Target, PRC-barrel domain-containing protein from Nitrolancea hollandica Lb: MTPPELLMMARIRAGMDVCDSEGVKIGTVEKIYTAADYGVPPPRFAPVVVEPYLRVDSDGKQLFIPFGAISDVTDDCVVLTVIRDRIGEQWWDQKPSFLKG
Starting nanobody, numbered like the target, sequentially along the chain: EVQLVESGGGLVQTGDSLRLSCAASGSLGPGYEAAWFRQAPGKQRELVARVDRYGLLDYADFAKVRFTISRDTAKQTVYLQMSSLRPEDTAVYYCAVNEFFRSYWGQGTQVTVSS

Here is the predicted structure of the unmutated complex.
């Protein structure tokens, strides 16, 4: 992650809205997973690099969204790279086993 | 346009090992994630394992000990090494890839484990 991306991501807070790429709100940040929140699964050929995740409440469902899916963070919204119609294709309803809590 | 082709399925006995392969026939960008899903007759499709674009691994509970997902990015190929196979592992196994959050799915390969 580049320094400008790190500054952008550091602005994310629980309670912020999450929007699709067209600015349509799809949910709210519940939790931000960082390296401190990772359970340590047995290593199985995986590199050590850790990608942060968001837990997002979307109409009573939990989504687990990797930071790589975030295109922008505005004062109003965490903006995703995809439109809302494509969210169901992203496997975000599957909690990664390496995340605690 | 990317096509995913699974191979390596077949009929095996309880306790056997099997390696599934999934090769992309078109060019993928460097930041794709990959997964294996399976679907038994009359059941919903379920995640078996996935590898994210940074190489972090995620396994379903039933797969954590007996199955290993891996990826060869130079060959654009995803593998599922299955060991200690049991009859309940019988299913069609599907390969899937997300590239810039576009999804591609393979046709599936049948794995049948006899008792």
């Amino acid at each position: 992650m580049t320094p400008p991306e790190l500054l952008m991501m550091a602005r994310i807070r629980a309670g912020m809205d999450v929007c699709d790429s067209e600015g349509v709100k799809i949910g709210t940040v519940e939790k931000i997973y960082t390296a401190a929140d990772y359970g340590v699964p047995p290593p199985r050929f995986a590199p050590v690099v850790v990608e942060p995740y968001l837990r997002v409440d979307s109409d009573g469902k939990q989504l687990f969204i990797p930071f790589g899916a975030i295109s922008d963070v505005t004062d109003d919204c965490v903006v995703l790279t995809v439109i809302r119609d494509r969210i169901g294709e992203q496997w975000w309803d599957q909690k990664p086993s390496f995340l605690k809590g | 346009e990317v096509q995913l082709v699974e191979s390596g399925g077949g009929l095996v006995q309880t306790g056997d090992s099997l390696r599934l392969s999934c090769a992309a026939s078109g060019s993928l960008g460097p930041g794709y994630e990959a997964a294996w899903f399976r679907q038994a007759p009359g059941k919903q499709r379920e995640l078996v394992a996935r590898v994210d674009r940074y190489g972090l691994l995620d396994y379903a509970d039933f797969a954590k000990v007996r199955f290993t997902i891996s990826r060869d990015t130079a060959k654009q190929t995803v593998y599922l090494q299955m060991s200690s196979l049991r009859p309940e592992d019988t299913a069609v196994y599907y390969c899937a890839v997300n590239e810039f959050f576009r999804s591609y799915w393979g046709q599936g390969t049948q794995v049948t484990v006899s008792s």

The structures discussed here were all modelled, and whether each change strengthened or weakened binding was likewise predicted by computation, with no measurement to confirm it.

## Design 1: G55R

The first substitution, G55R, replaced Gly55 in CDR2 of the nanobody with arginine. By the model, the variant was less likely to bind than the starting nanobody, which therefore remained the baseline.

Glycine has no side chain, so this change added a long, flexible, positively charged one. Neither the starting nanobody nor the variant could be placed on the target with confidence, so there were no reliable contacts to compare at this position. The drop was predicted, but its cause could not be read from the interface.

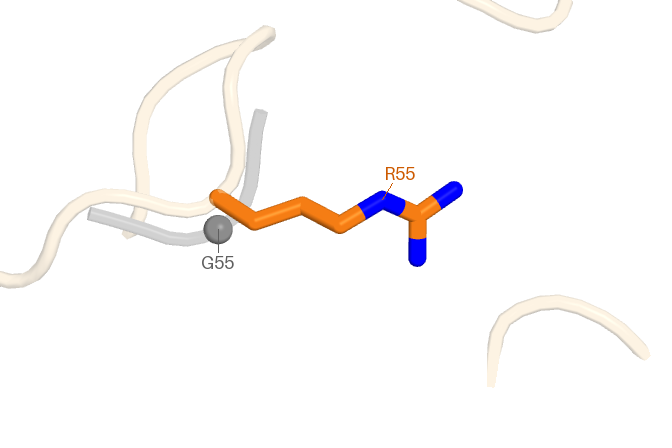
Close-up of G55R, with the old binder laid onto the new pose, the old side chain in gray and the new one in orange; target residues are blue in these close-ups, but none is close enough to be drawn here. The close-ups each come from a single predicted structure, whose polar contacts are dashed; the text counts only contacts that most of the models share.

## Design 2: D58H

Next, D58H exchanged Asp58, near the end of CDR2, for histidine. Computed binding went down, and the starting nanobody stayed as the baseline.

The substitution removed a negative charge and put a larger, polar aromatic ring in its place. The docked arrangement was uncertain both before and after, so neither side chain could be assigned a dependable partner on the target. The contacts left this result unexplained.

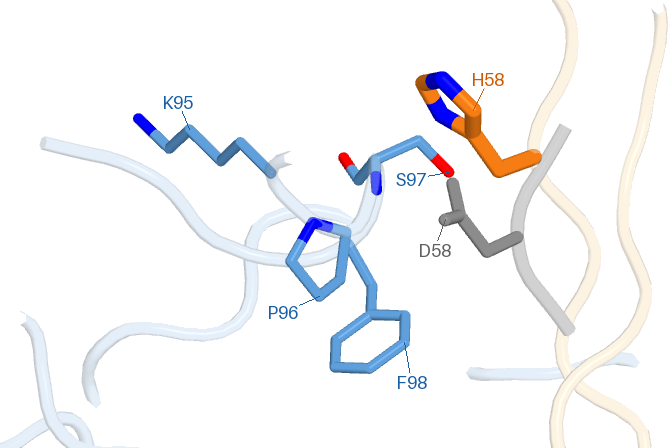
Close-up of D58H, with target residues Lys95, Pro96, Ser97 and Phe98 drawn.

## Design 3: A96I

In CDR3, A96I enlarged Ala96 to isoleucine. The variant was a poorer predicted binder than the baseline, which was kept.

Both side chains are nonpolar, so the change was mainly one of size: a single methyl group became a branched hydrocarbon chain. With no trustworthy placement of either version, it was not possible to say whether the extra bulk collided with the target, disturbed the loop or did something else.

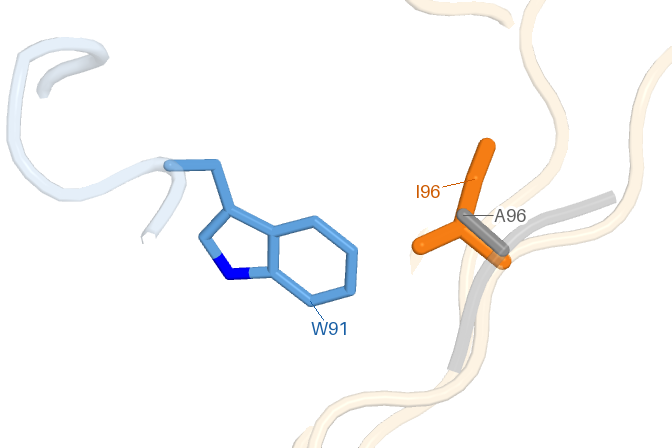
Close-up of A96I, with target residue Trp91 drawn.

## Design 4: R50F

R50F replaced Arg50, at the start of CDR2, with phenylalanine. Predicted affinity was lower, and the baseline did not change.

Here a charged side chain with several hydrogen-bonding groups gave way to a flat, hydrophobic ring. Such an exchange gives up polar interactions in return for aromatic packing. Since neither version had a well-defined position on the target, the model did not show which interactions, if any, had been lost.

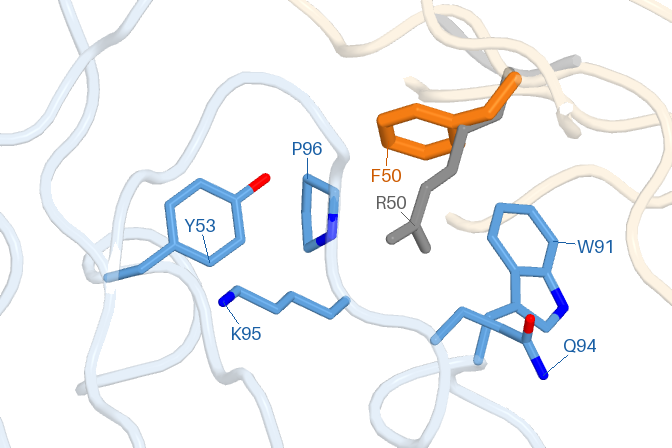
Close-up of R50F, with target residues Tyr53, Trp91, Gln94, Lys95 and Pro96 drawn.

## Design 5: G55V

Returning to Gly55 in CDR2, G55V introduced valine. The model expected this variant to bind more weakly than the baseline, so the starting nanobody was again retained.

Valine is uncharged and much shorter than arginine, yet the direction was the same as for G55R. Charge alone therefore does not account for both results. One inference is that the loop favored glycine for its small size or flexibility, but without a confident placement of the nanobody this stayed tentative.

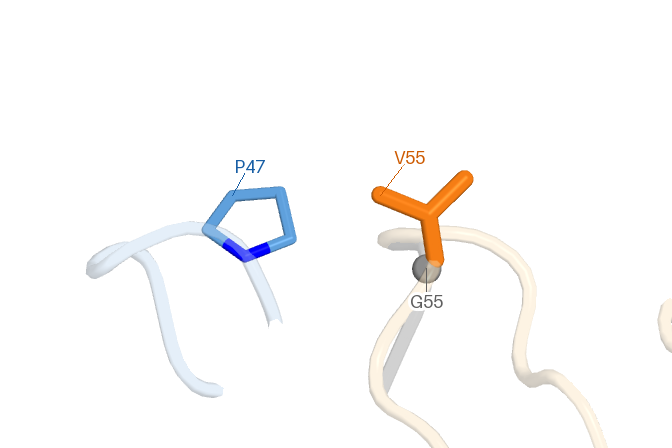
Close-up of G55V, with target residue Pro47 drawn.

## Design 6: D58S

D58S put serine in place of Asp58 in CDR2. This variant was predicted to bind more tightly than the baseline, and it became the new one.

The nanobody now had a confident modelled position. Ser58 lay against the target's Pro96 and Phe98, and its side chain formed hydrogen bonds with both the backbone and the side chain of Ser97. No comparable contacts could be assigned to Asp58. A likely reason for the gain is that serine is small and neutral but still able to hydrogen-bond, so it could meet Ser97 without placing a charge beside a proline and a phenylalanine.

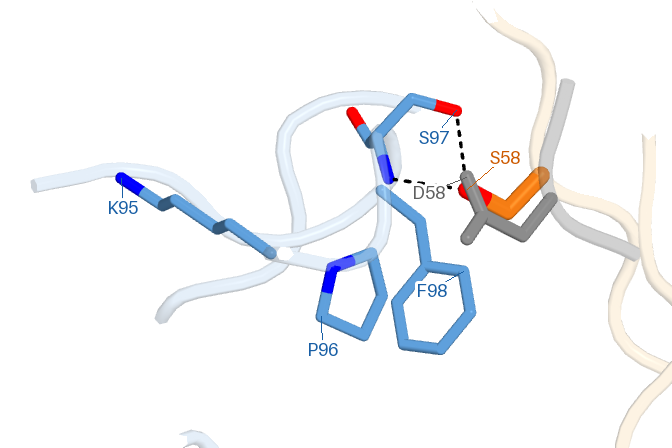
Close-up of D58S, with target residues Lys95, Pro96, Ser97 and Phe98 drawn.

## Design 7: Y54K

With Ser58 in place, Y54K changed Tyr54 in CDR2 to lysine. Computed binding went up again, and Lys54 was carried forward into the baseline.

Tyr54 had packed against the target's Glu51, and Lys54 packed against the same residue. What changed was the character of the contact: a neutral aromatic ring was replaced by a positively charged chain next to a negatively charged glutamate. That charge match probably helped. Elsewhere, the nanobody's Phe100 gave up its packing on the target's Pro66, a loss that evidently did not outweigh the predicted gain.

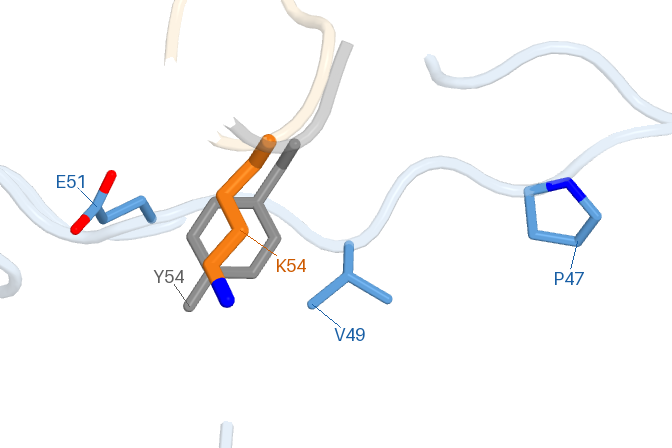
Close-up of Y54K, with target residues Pro47, Val49 and Glu51 drawn.

## Design 8: D52K

D52K reversed the charge at Asp52, also in CDR2. It was a far poorer predicted binder, and the baseline stayed as it was.

Asp52 had hydrogen-bonded to the target's Tyr53 while sitting close to Glu51, a residue of the same charge. On charge alone, lysine might have looked suitable beside Glu51. Instead, the model no longer found a confident position for the nanobody, and no replacement contacts could be assigned. The contacts do not say why lysine failed here, but the result shows that a favorable charge pairing on paper is not enough.

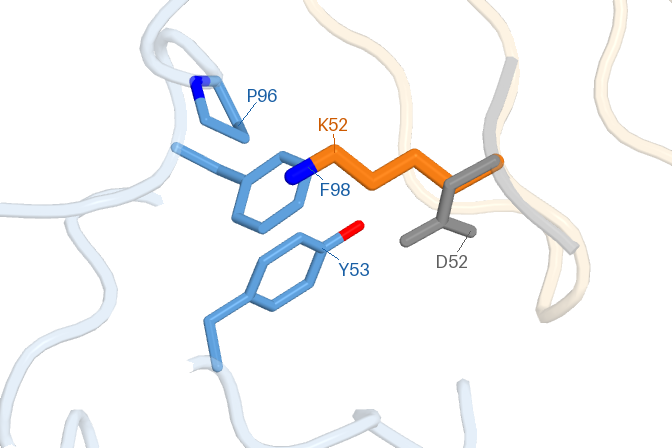
Close-up of D52K, with the variant laid onto the earlier design's pose and target residues Tyr53, Pro96 and Phe98 drawn.

## Design 9: K54W

K54W replaced the baseline's Lys54 with tryptophan. The variant was much less likely to bind, by the model, and Lys54 was kept.

Lys54 had been packing on the target's Glu51. Tryptophan offered a large aromatic surface but no positive charge, and the confident placement disappeared. Together with the earlier exchange of tyrosine for lysine, this suggests that a charged, flexible chain suited the neighborhood of Glu51 better than an aromatic ring.

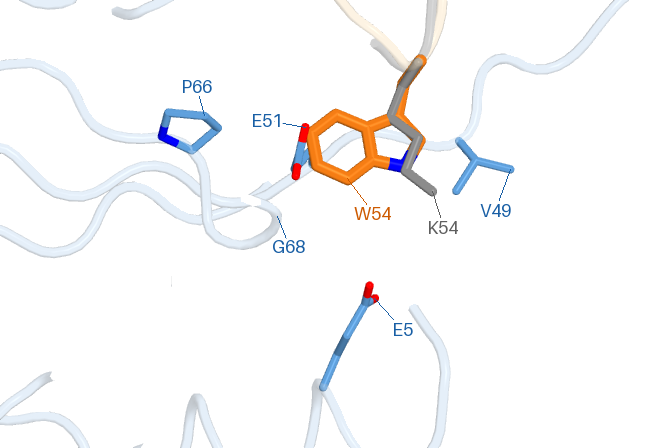
Close-up of K54W, with the variant laid onto the earlier design's pose and target residues Glu5, Val49, Glu51, Pro66 and Gly68 drawn.

## Design 10: S103K

In CDR3, S103K exchanged Ser103 for lysine. Predicted affinity was far lower, and the baseline was unchanged.

Ser103 had made only marginal contact with the target's Glu89. Lysine could in principle have paired with that glutamate, but the modelled interface was lost instead. Lysine is much longer than serine, so crowding is one possible reason, though no contact showed it directly.

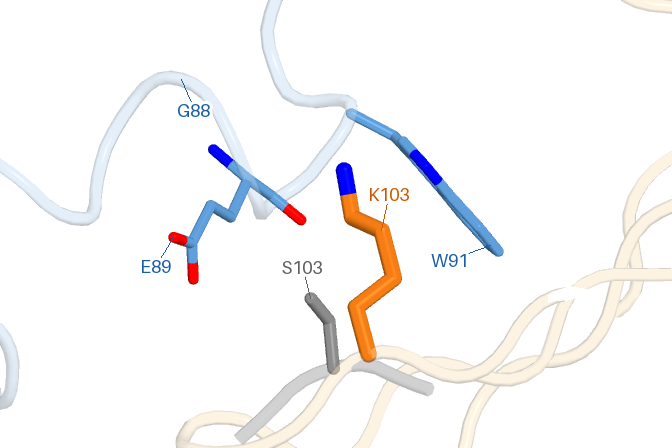
Close-up of S103K, with target residues Gly88, Glu89 and Trp91 drawn.

## Design 11: D52N

D52N turned Asp52 in CDR2 into asparagine, its neutral counterpart of nearly the same size. The variant was a better predicted binder, and Asn52 joined the baseline.

Asp52 had hydrogen-bonded to Tyr53 of the target but had also sat near the like-charged Glu51. Asn52 kept the hydrogen bond to Tyr53 and added one to Glu51. The simplest inference is that removing the negative charge turned an unfavorable neighbor into a partner. Phe100 in CDR3 also gained packing on the target's Val82, which may have contributed.

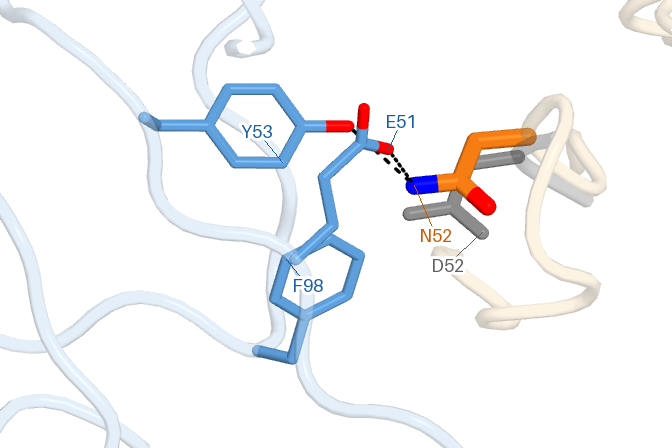
Close-up of D52N, with target residues Glu51, Tyr53 and Phe98 drawn.

## Design 12: L56H

L56H changed Leu56 in CDR2 to histidine. The model predicted weaker binding, and Leu56 stayed in the baseline.

Leu56 had packed on the target's Tyr38 and Phe98. His56 kept both contacts and added Val50, while Phe100 shifted its packing from Val82 to Pro66. More neighbors did not mean a better prediction. Histidine is more polar than leucine, which plausibly made it a less suitable partner for this largely hydrophobic group.

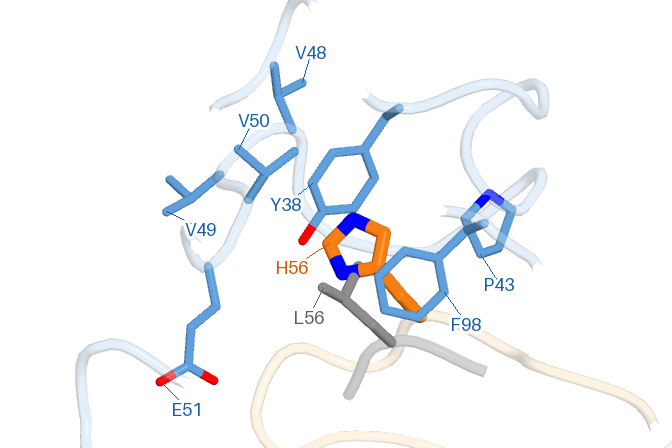
Close-up of L56H, with target residues Tyr38, Pro43, Val48, Val49, Val50, Glu51 and Phe98 drawn.

## Design 13: E33G

E33G removed the side chain of Glu33 in CDR1. Computed binding went down sharply, and the baseline was retained.

Glu33 had packed against the target's Trp91. Glycine could not supply that contact, and the nanobody lost its confident placement. The missing side chain is a reasonable explanation, although glycine also makes a loop more flexible, and this one substitution could not separate the two effects.

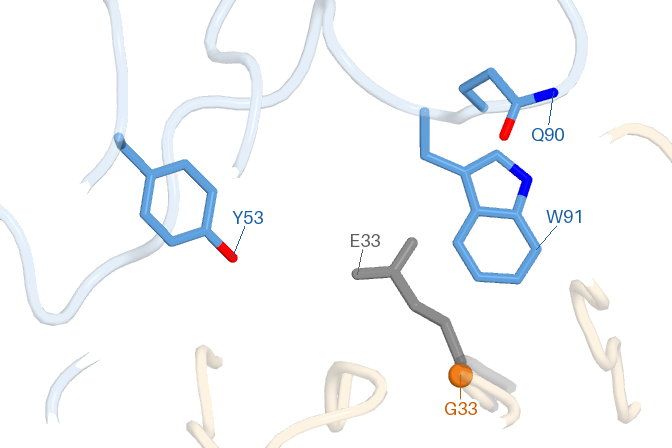
Close-up of E33G, with the variant laid onto the earlier design's pose and target residues Tyr53, Gln90 and Trp91 drawn.

## Design 14: A34F

Beside it in CDR1, A34F replaced Ala34 with phenylalanine. Predicted binding was about the same, and the baseline kept its alanine.

Ala34 had only grazed the target's Trp91, and the much larger Phe34 did no more. Phe100 gained packing on the target's Trp92, but this brought no clear predicted benefit. The likely lesson is that added aromatic surface counts for little when it does not reach the target.

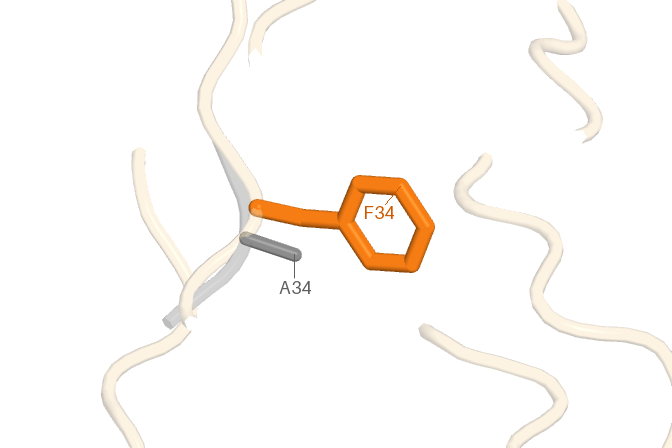
Close-up of A34F, with no target residue close enough to be drawn.

## Design 15: L56I

L56I tested isoleucine at position 56 in CDR2. It was predicted to bind far more weakly than the baseline, so leucine remained.

Leu56 had rested on the target's Tyr38 and Phe98, whereas the isoleucine variant had no confident placement. The two side chains have the same number of atoms and are similarly hydrophobic, so polarity cannot explain this loss. The difference in branching suggests that shape mattered here as well.

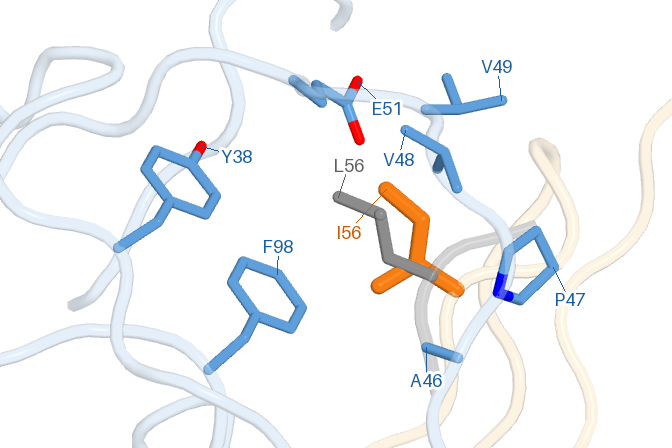
Close-up of L56I, with target residues Tyr38, Ala46, Pro47, Val48, Val49, Glu51 and Phe98 drawn.

## Design 16: S103K

S103K was tried again in CDR3, this time on a baseline that contained Asn52. The variant was once more a much poorer predicted binder, and Ser103 was kept.

As before, Ser103 had touched Glu89 of the target only lightly, and lysine left no dependable interface. The change at position 52 had not made lysine acceptable at 103. The repeated result strengthened the pattern within the model without revealing its cause.

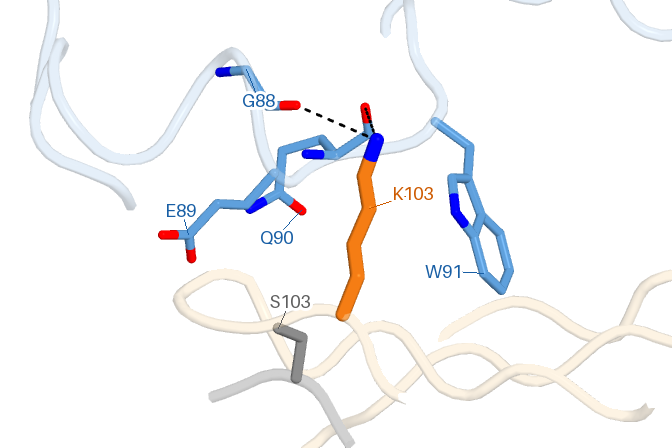
Close-up of S103K, with target residues Gly88, Glu89, Gln90 and Trp91 drawn.

## Design 17: F100D

F100D replaced Phe100 in CDR3 with aspartate. Computed binding went up, and the variant became the new baseline.

Phe100 had packed on the target's Gly68, Ala69 and Val82, and its backbone had hydrogen-bonded to Gln90. Asp100 made no steady contact. Its neighbor Phe101 instead packed on Ala69 and Gln90 and made a backbone hydrogen bond to Gln90, while losing one to Arg86. Glu33 also lost its packing on Trp91, and Asn98 its packing on Gln90. The gain therefore probably came from a rearranged loop, with Phe101 taking over much of Phe100's role, rather than from any direct contact by aspartate.

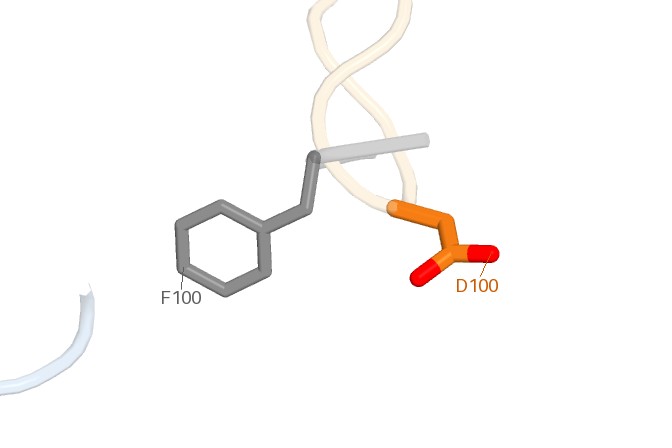
Close-up of F100D, with the old binder laid onto the new pose and no target residue close enough to be drawn.

## What this target wants from a binder

The best design overall was the last one, carrying D52N, Y54K, D58S and F100D. It was predicted to bind far more tightly than the starting nanobody, with a confident modelled interface.

Final nanobody: EVQLVESGGGLVQTGDSLRLSCAASGSLGPGYEAAWFRQAPGKQRELVARVNRKGLLSYADFAKVRFTISRDTAKQTVYLQMSSLRPEDTAVYYCAVNEDFRSYWGQGTQVTVSS

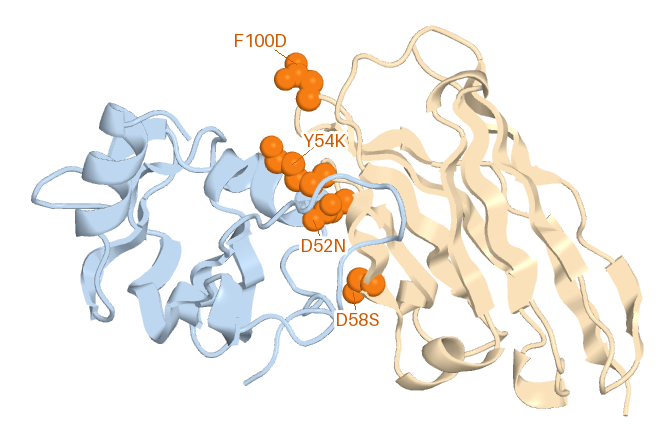
The whole final complex, with the target in pale blue, the binder in pale orange and the side chains that differ from the start shown as orange spheres.

The predictions favored a CDR2 matched closely to its neighbors. Position 58 called for a small, neutral, hydrogen-bonding side chain: serine met Ser97 between Pro96 and Phe98, while aspartate and histidine fared worse. Position 54 favored lysine beside Glu51 over tyrosine or tryptophan. At position 52, neutral asparagine did better than either aspartate or lysine, and in the final model it hydrogen-bonded to Tyr53. Position 56 favored leucine, which packed on Phe98; neither polar histidine nor differently branched isoleucine was a good substitute.

The target's Trp91 formed a second center, surrounded in the final model by Ala35, Phe37, Arg50, Ala96 and Asn98. Replacing Arg50 with phenylalanine or Ala96 with isoleucine lowered predicted binding, but both were tested before a confident placement existed, so the reasons remain open. The same caution applies to Gly55, where arginine and valine both did worse. Glu33 should not be reduced to glycine on this evidence, even though its contact with Trp91 was absent from the final model.

In CDR3, the final model relied on Phe101 packing against Ala69, Val82 and Gln90, while position 100 favored aspartate over phenylalanine even though aspartate did not touch the target. Ser103 hydrogen-bonded to the backbone of Glu89, and lysine there was strongly disfavored twice. Arg102 packed on Arg86 despite their like charges, a possible weakness that was never tested.

Overall, the predictions favored small polar groups near Ser97 and Glu89, a positive charge at position 54 near Glu51, and well-shaped hydrophobic contact with Phe98. They advised against assuming that placing a lysine near a glutamate, or enlarging a side chain, will by itself raise predicted affinity.